Target, 2-isopropylmalate synthase from Streptococcus pneumoniae (possibly a single domain): MVENPEGFHFDDLQLQTHADNDIEALVSLANMDGEKVEFNATGQGSVEAIFNAIDKFFNQSVRLVSYTIDAVTDGIDTQDRVLVTVENRDTETIFNAAGLDFDVFKASAIAYINANTFVQKENAGEMGRSVSYHDMPSV

Starting design, a 92-residue minibinder: SPTIDIAIKLIKELQEKISKTDDRNEIKALIQDTKDKIIQTFEDQGDDDKRLLNALKKKLSQLIDYAGFPPISKDNMIYFLGLLVRIGVKRN

Modelled complex:
């Protein structure tokens, strides 16, 4: 996980299935000071609901280009790695990010938060100066 | 274990069925059907390996969820099922 020492990172995830097949996700994010925020959203599936909740927090123009699940090892107790690729719609810059957890939905949240953090930093750099460390697309 | 052998067969059959369709609702139904058959197999065999059963149920439920999320590819879903097959082989 790429840390943002001045920003919010993944804290916790709760998922609830409703009777009409909607999934509700409650995503908690925390900063280094221990401040926590929570955002909820719904979706037709857990990943959609999770990403919709994260979109509420970042409130920026992002397109999900790809989403891939990979296993680190074979076994019942393996960690899952989620790889996401996003586009900043304003700059058309492509960012790759990953998340790793024993719970693939938490791995998904981590990956998407990390991807949105890259976009957030780019948008902040465009308001002031270019951000030179954004030339690493494989992270 | 005859339980694990049957479960592996069902998952491999699911991979084949998924490969033949692009209809996400059909894919979801196929995965659900396989999950139900695996549960029934553990009951029919009297197999008490709750840890394996719960892991398979969890992963198949996650896959049903993913089938409704358009960015995930059919090839990635088939790969995910391959991981489940390897779990069964290792347990045998």
């Amino acid at each position: 996980m790429v840390e943002n020492p001045e920003g919010f990172h993944f804290d916790d995830l709760q998922l609830q299935t409703h009777a009409d097949n909607d999934i509700e996700a409650l995503v908690s994010l925390a900063n280094m000071d221990g401040e926590k925020v929570e955002f909820n959203a719904t979706g037709q599936g857990s990943v959609e609901a999770i990403f919709n909740a994260i979109d509420k927090f970042f409130n920026q123009s992002v397109r999900l280009v790809s989403y891939t699940i990979d296993a680190v090892t074979d076994g019942i107790d393996t960690q899952d790695r989620v790889l996401v690729t996003v586009e900043n719609r304003d700059t058309e810059t492509i960012f790759n990010a990953a998340g790793l957890d024993f719970d693939v939905f938490k791995a998904s949240a981590i990956a998407y938060i990390n991807a949105n953090t890259f976009v957030q930093k780019e948008n902040a750099g465009e308001m002031g100066r270019s951000v030179s460390y954004h030339d690493m697309p494989s992270v | 274990s005859p339980t694990i052998d049957i479960a592996i067969k069902l998952i491999k059959e699911l991979q084949e069925k998924i490969s033949k369709t692009d209809d996400r609702n059909e894919i979801k139904a196929l995965i659900q059907d396989t999950k139900d058959k695996i549960i029934q197999t553990f009951e029919d065999q009297g197999d008490d390996d709750k840890r394996l059963l719960n892991a398979l149920k969890k992963k198949l439920s996650q896959l049903i969820d993913y089938a409704g999320f358009p960015p995930i590819s059919k090839d990635n879903m088939i790969y995910f099922l391959g991981l489940l097959v390897r779990i069964g082989v290792k347990r045998n």

The site on the target is centred on a strand running through Tyr67, Ile69 and Ala71. On one side lies a hydrophobic patch formed by Val47, Phe51, Leu64, Val104 and Phe105, and on the other a loop carrying Asp74, Gly75 and Ile76. The binder covers this surface with helices 3 and 4 and the loop between them. All structures and binding outcomes here are computed, not measured. Each mutant is made from the best design so far, the reference, and compared with it.

The first mutant, P71G, removes a proline in the binder's loop that rests against target Leu64. With the replacement introduced, predicted affinity holds steady, and the starting design remains the reference. The glycine only grazes target Tyr67, so neither the proline's contact nor its rigidity seems to count for much.

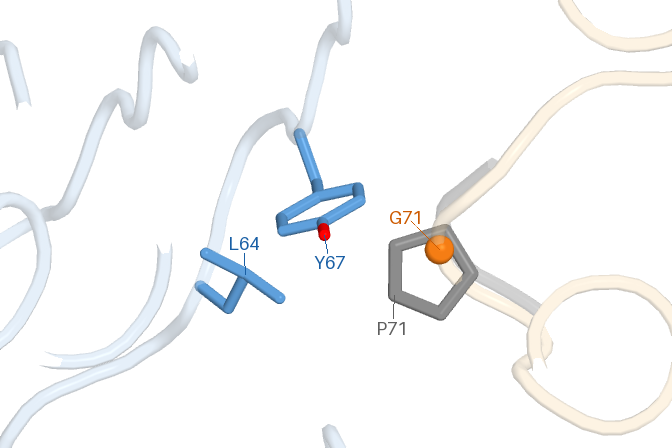
P71G beside target Leu64 and Tyr67, with the old side chain in gray, the new residue in orange and target residues in blue. Here and below, any dashes link polar atoms that lie close in one sampled model; the description keeps to bonds found in a majority of the models.

L83I alters a helix 4 leucine that touches target Ala71. This mutant should, by prediction, bind more tightly, and it becomes the reference. Isoleucine keeps Ala71 and adds target Asp70, although binder Tyr66 loses target Val47. Branching nearer the backbone probably fits the surface of the strand better.

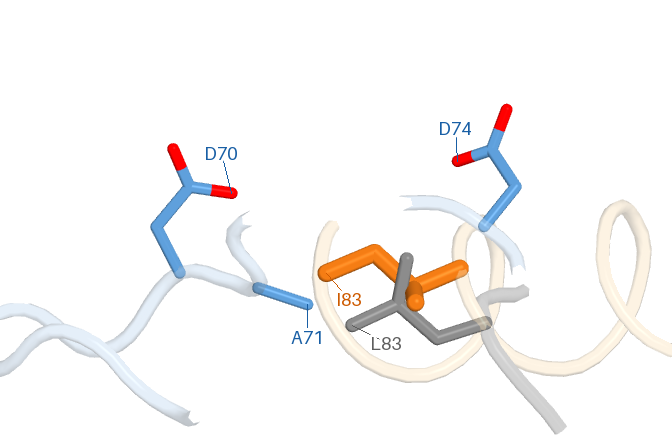
L83I with target Asp70, Ala71 and Asp74.

I72W replaces a loop isoleucine that lies against target Tyr67. Assessed for binding, the mutant is predicted to hold the target less strongly than the reference. Tryptophan finds no stable contact, and binder Tyr66 shifts from target Val104 to Tyr67. The indole is probably too large for this space.

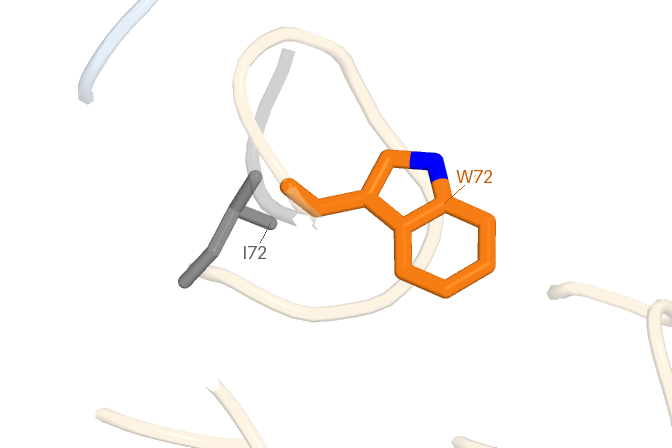
I72W, with the old binder superposed on the new pose and no target residue near enough to draw.

I87N puts an amide in place of a helix 4 isoleucine that sits on target Gly75 and Ile76. The mutant's computed affinity appears far lower than that of the reference. The binder can no longer be placed reliably, so its contacts cannot be read. A small polar side chain is presumably a poor substitute for nonpolar bulk against this loop.

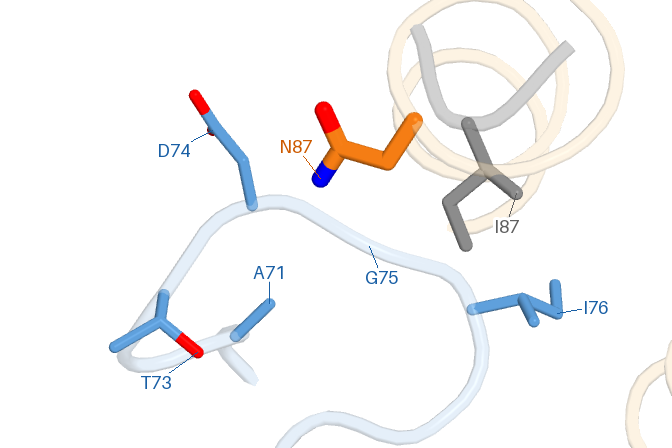
I87N with target Ala71 and the loop from Thr73 to Ile76.

A55F enlarges a helix 3 alanine that touches target Ile76. The prediction amounts to a large improvement, and the reference now carries A55F/L83I. The ring reaches both Ile76 and Thr78 of the target. Covering more of that loop apparently outweighs the losses elsewhere, which include the salt bridge from binder Arg51 to target Asp77.

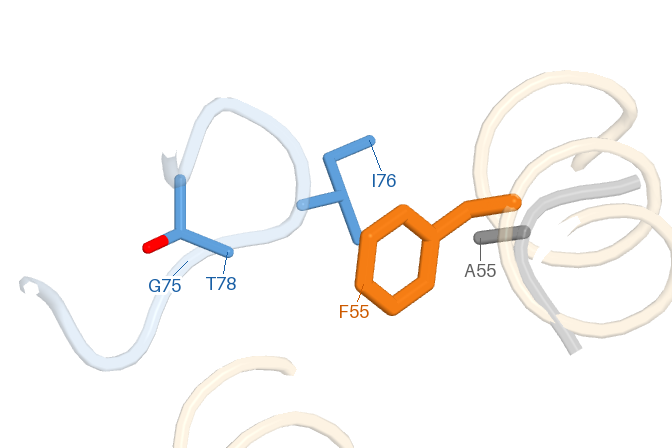
A55F with target Gly75, Ile76 and Thr78.

F80N changes the helix 4 phenylalanine lying over target Ile69. One would expect this mutant to bind far more weakly than the reference. Asparagine still touches Ile69 and even hydrogen-bonds to its backbone, while binder Ile87 loses target Ile76. The new bond seems unable to repay the loss of a large hydrophobic surface.

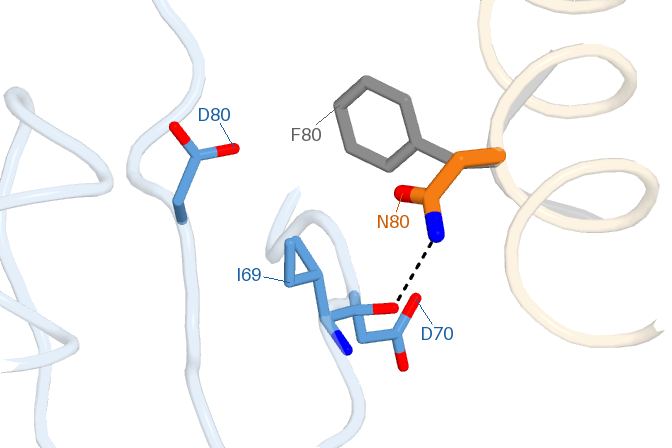
F80N with target Ile69, Asp70 and Asp80.

I87V trims one carbon from binder Ile87, which now contacts target Asp74, Gly75 and Ile76. With valine in place, predicted affinity falls sharply. Valine touches the same residues, so the contacts do not explain the drop. The position may need the full length of isoleucine to pack snugly.

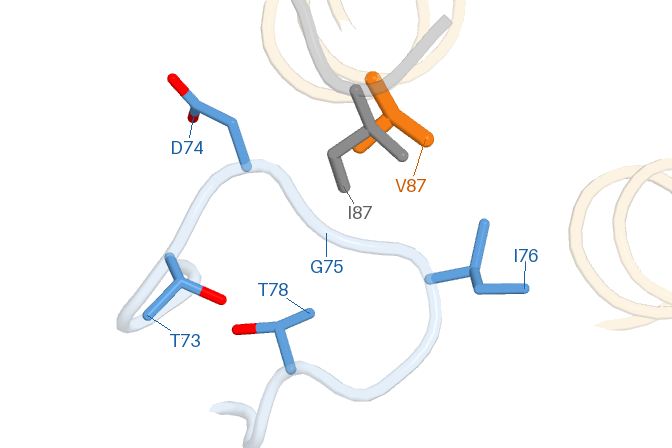
I87V with target Thr73, Asp74, Gly75, Ile76 and Thr78.

Y66I replaces a helix 3 tyrosine that at this stage meets target Ile69 and Val104. The mutant is expected to bind more tightly than the reference, and A55F/Y66I/L83I is carried forward. Isoleucine settles against target Val104 and Phe105. Binder Lys59 also gains a hydrogen bond to the backbone of target Phe102, and binder Phe80 reaches target Asp70. A compact, branched side chain may let the surrounding surfaces seat more closely.

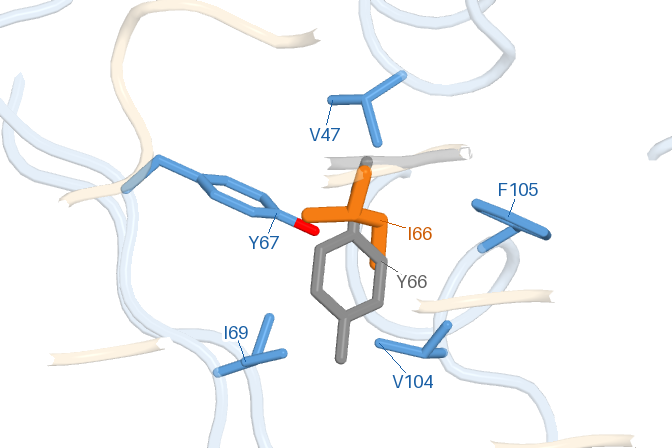
Y66I with target Val47, Tyr67, Ile69, Val104 and Phe105.

R86H exchanges the helix 4 arginine that forms a salt bridge with target Asp74. In modelled binding, the mutant is about as strong as the reference, which stays unchanged. Histidine merely leans on Asp74, but binder Lys90 takes over the salt bridge, which plausibly compensates.

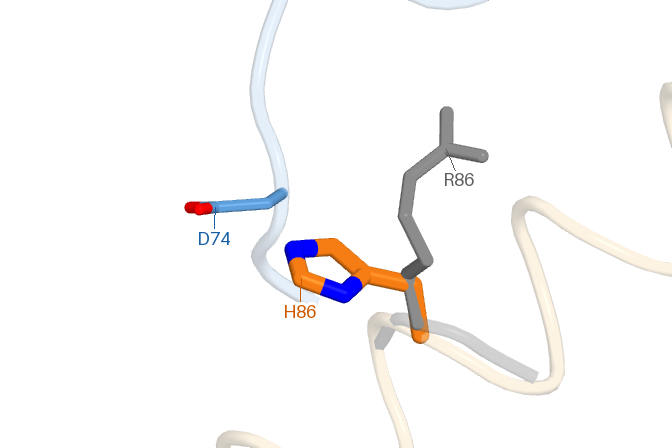
R86H with target Asp74.

F69M acts on the loop phenylalanine nestled among target Val47, Glu48, Phe51, Leu64 and Tyr67. Predicted affinity comes out lower than that of the reference. Methionine retains only Val47 and Glu48, suggesting that a flexible chain, though hydrophobic, cannot span the patch as the ring does.

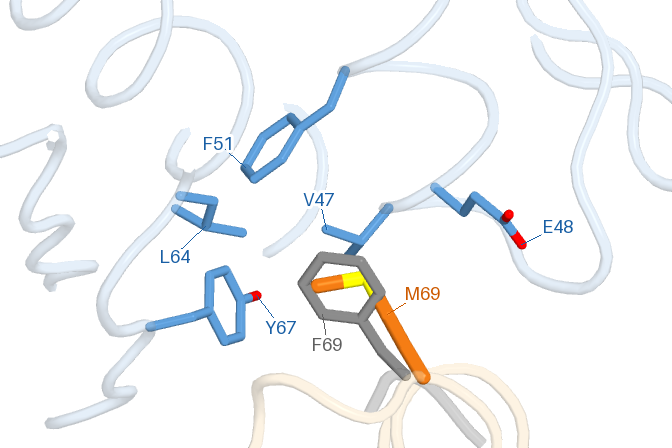
F69M with target Val47, Glu48, Phe51, Leu64 and Tyr67.

I72A shortens binder Ile72, now in contact with target Tyr67 and Ile69. In sum, the change is predicted to be neutral, and it is not kept. Alanine still reaches Tyr67. Taken with the tryptophan mutant, this suggests that the position tolerates losing bulk better than gaining it.

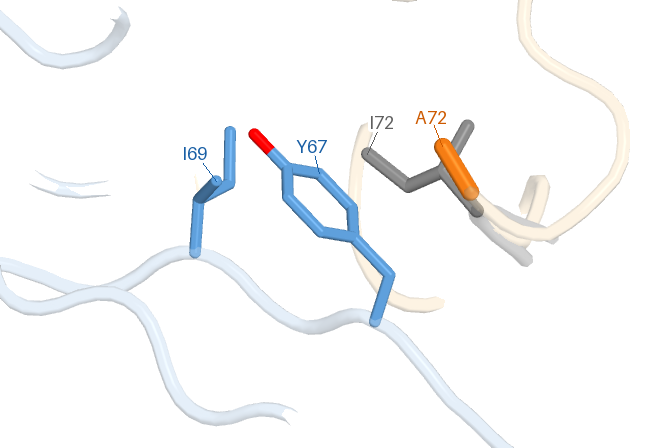
I72A with target Tyr67 and Ile69.

Y79H replaces a helix 4 tyrosine that both lies against target Asp70 and hydrogen-bonds to it. One would expect about equally tight binding, so the reference stands. Histidine gives up the packing but preserves the hydrogen bond, which may be all that is useful here.

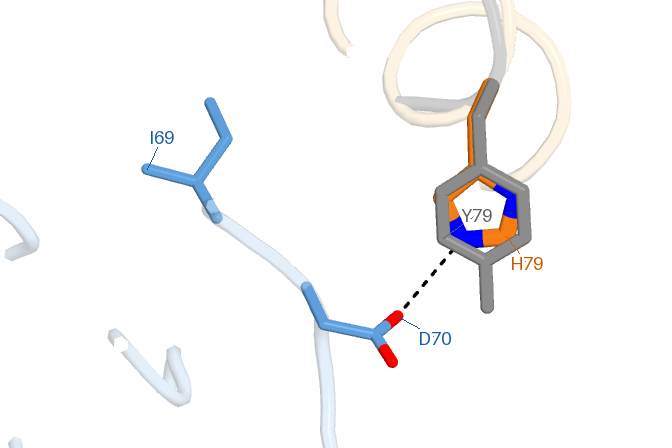
Y79H with target Ile69 and Asp70.

N76V changes a helix 4 asparagine that touches target Thr68 and hydrogen-bonds to the backbone of target Ile69. With this replacement, computed affinity falls. Valine contacts both residues but cannot make the bond, and binder Lys59, Phe69 and Ile72 each lose an interaction. The amide probably helps keep the binder in register along the strand.

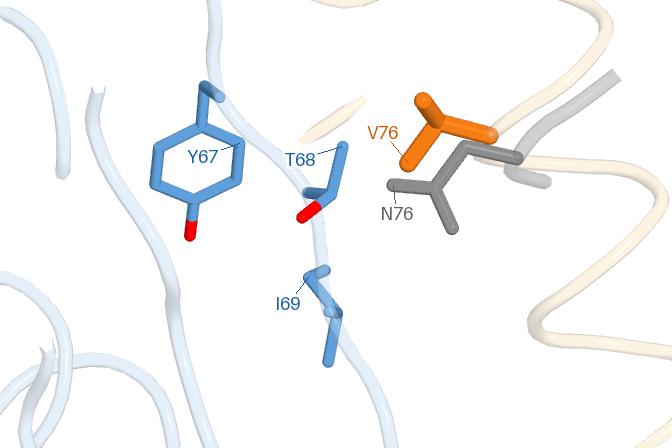
N76V with target Tyr67, Thr68 and Ile69.

F69N returns to the binder ring that spans the patch around target Val47, Phe51 and Leu64. The prediction is that this mutant should bind less tightly than the reference. Asparagine only brushes target Gln44, Gly45 and Glu48. Binder Ile66 and Pro71 pick up contacts on the patch, but apparently cannot stand in for the ring.

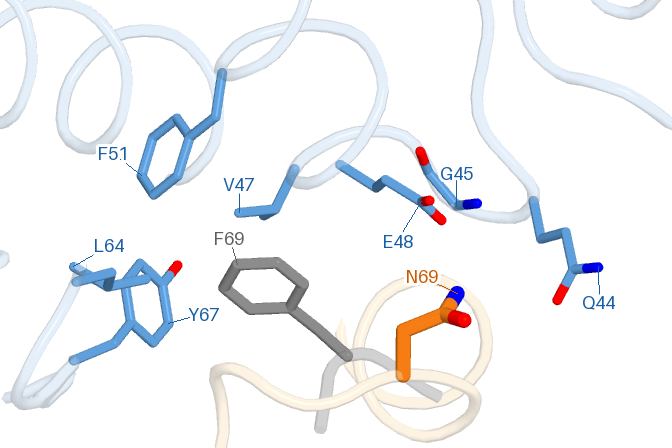
F69N with target Gln44, Gly45, Val47, Glu48, Phe51, Leu64 and Tyr67.

Q32K puts a positive charge on helix 2, at a glutamine with no persistent target contact. Binding is computed to be about as strong as for the reference, and the replacement is left behind. Lysine finds no partner either, consistent with a position outside the interface.

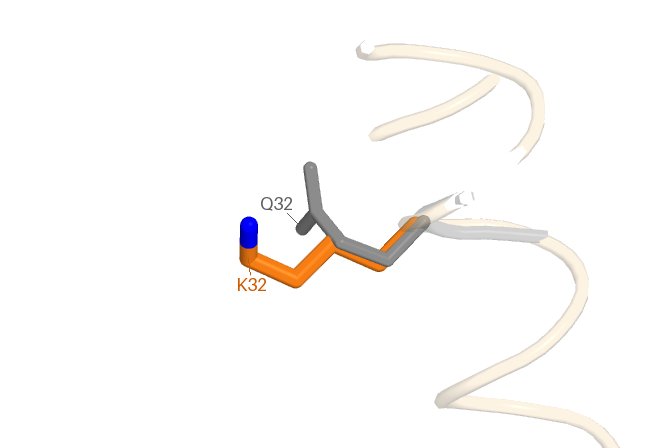
Q32K, with no target residue near enough to draw.

I66M places an unbranched chain where binder Ile66 meets target Val104 and Phe105. Compared with the reference, the modelled affinity is lower. Methionine keeps both contacts and adds target Val47 and Ile69, but binder Phe69 loses target Val47, Phe51 and Leu64. The longer chain seems to make its gains by pushing its neighbour off the patch.

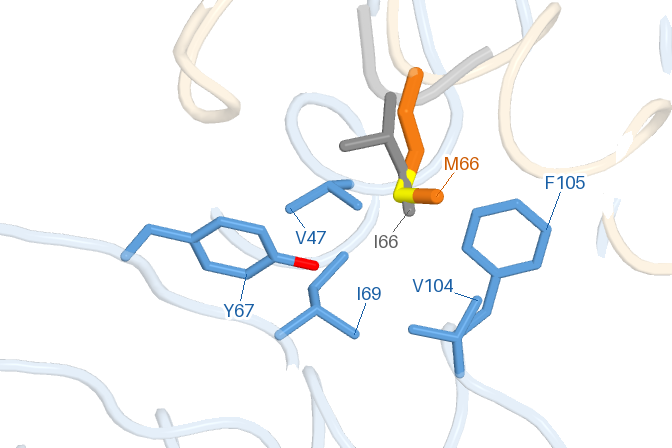
I66M with target Val47, Tyr67, Ile69, Val104 and Phe105.

The best design overall is A55F/Y66I/L83I, which has a confidently modelled interface and is predicted to bind far better than the start: SPTIDIAIKLIKELQEKISKTDDRNEIKALIQDTKDKIIQTFEDQGDDDKRLLNFLKKKLSQLIDIAGFPPISKDNMIYFLGILVRIGVKRN

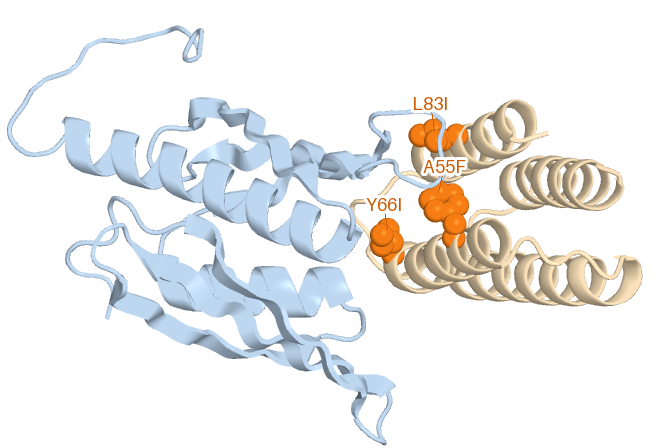
The final complex, with the target in pale blue, the binder in pale orange and the side chains of A55F/Y66I/L83I as orange spheres.

The predictions favor a binder with well-fitted hydrophobic side chains across the whole site. Against the target's Ile76 loop, they prefer an aromatic ring at binder position 55 and isoleucine at 87. Along the central strand, they favor binder Phe80 and the branched Ile83, with binder Asn76 supplying a hydrogen bond to the target backbone. On the hydrophobic patch, they favor binder Phe69 beside a compact isoleucine at 66.

The replacements to avoid are small polar residues at binder positions 69, 80 and 87, even a modest shortening at 87, methionine at 66 or 69, a very bulky residue at 72, and loss of the amide at 76. Binder positions 32, 71, 79 and 86 look more forgiving, though each was tested with only one alternative. An added contact is not enough in itself: predicted binding seems to benefit when the new side chain also leaves the main hydrophobic anchors seated.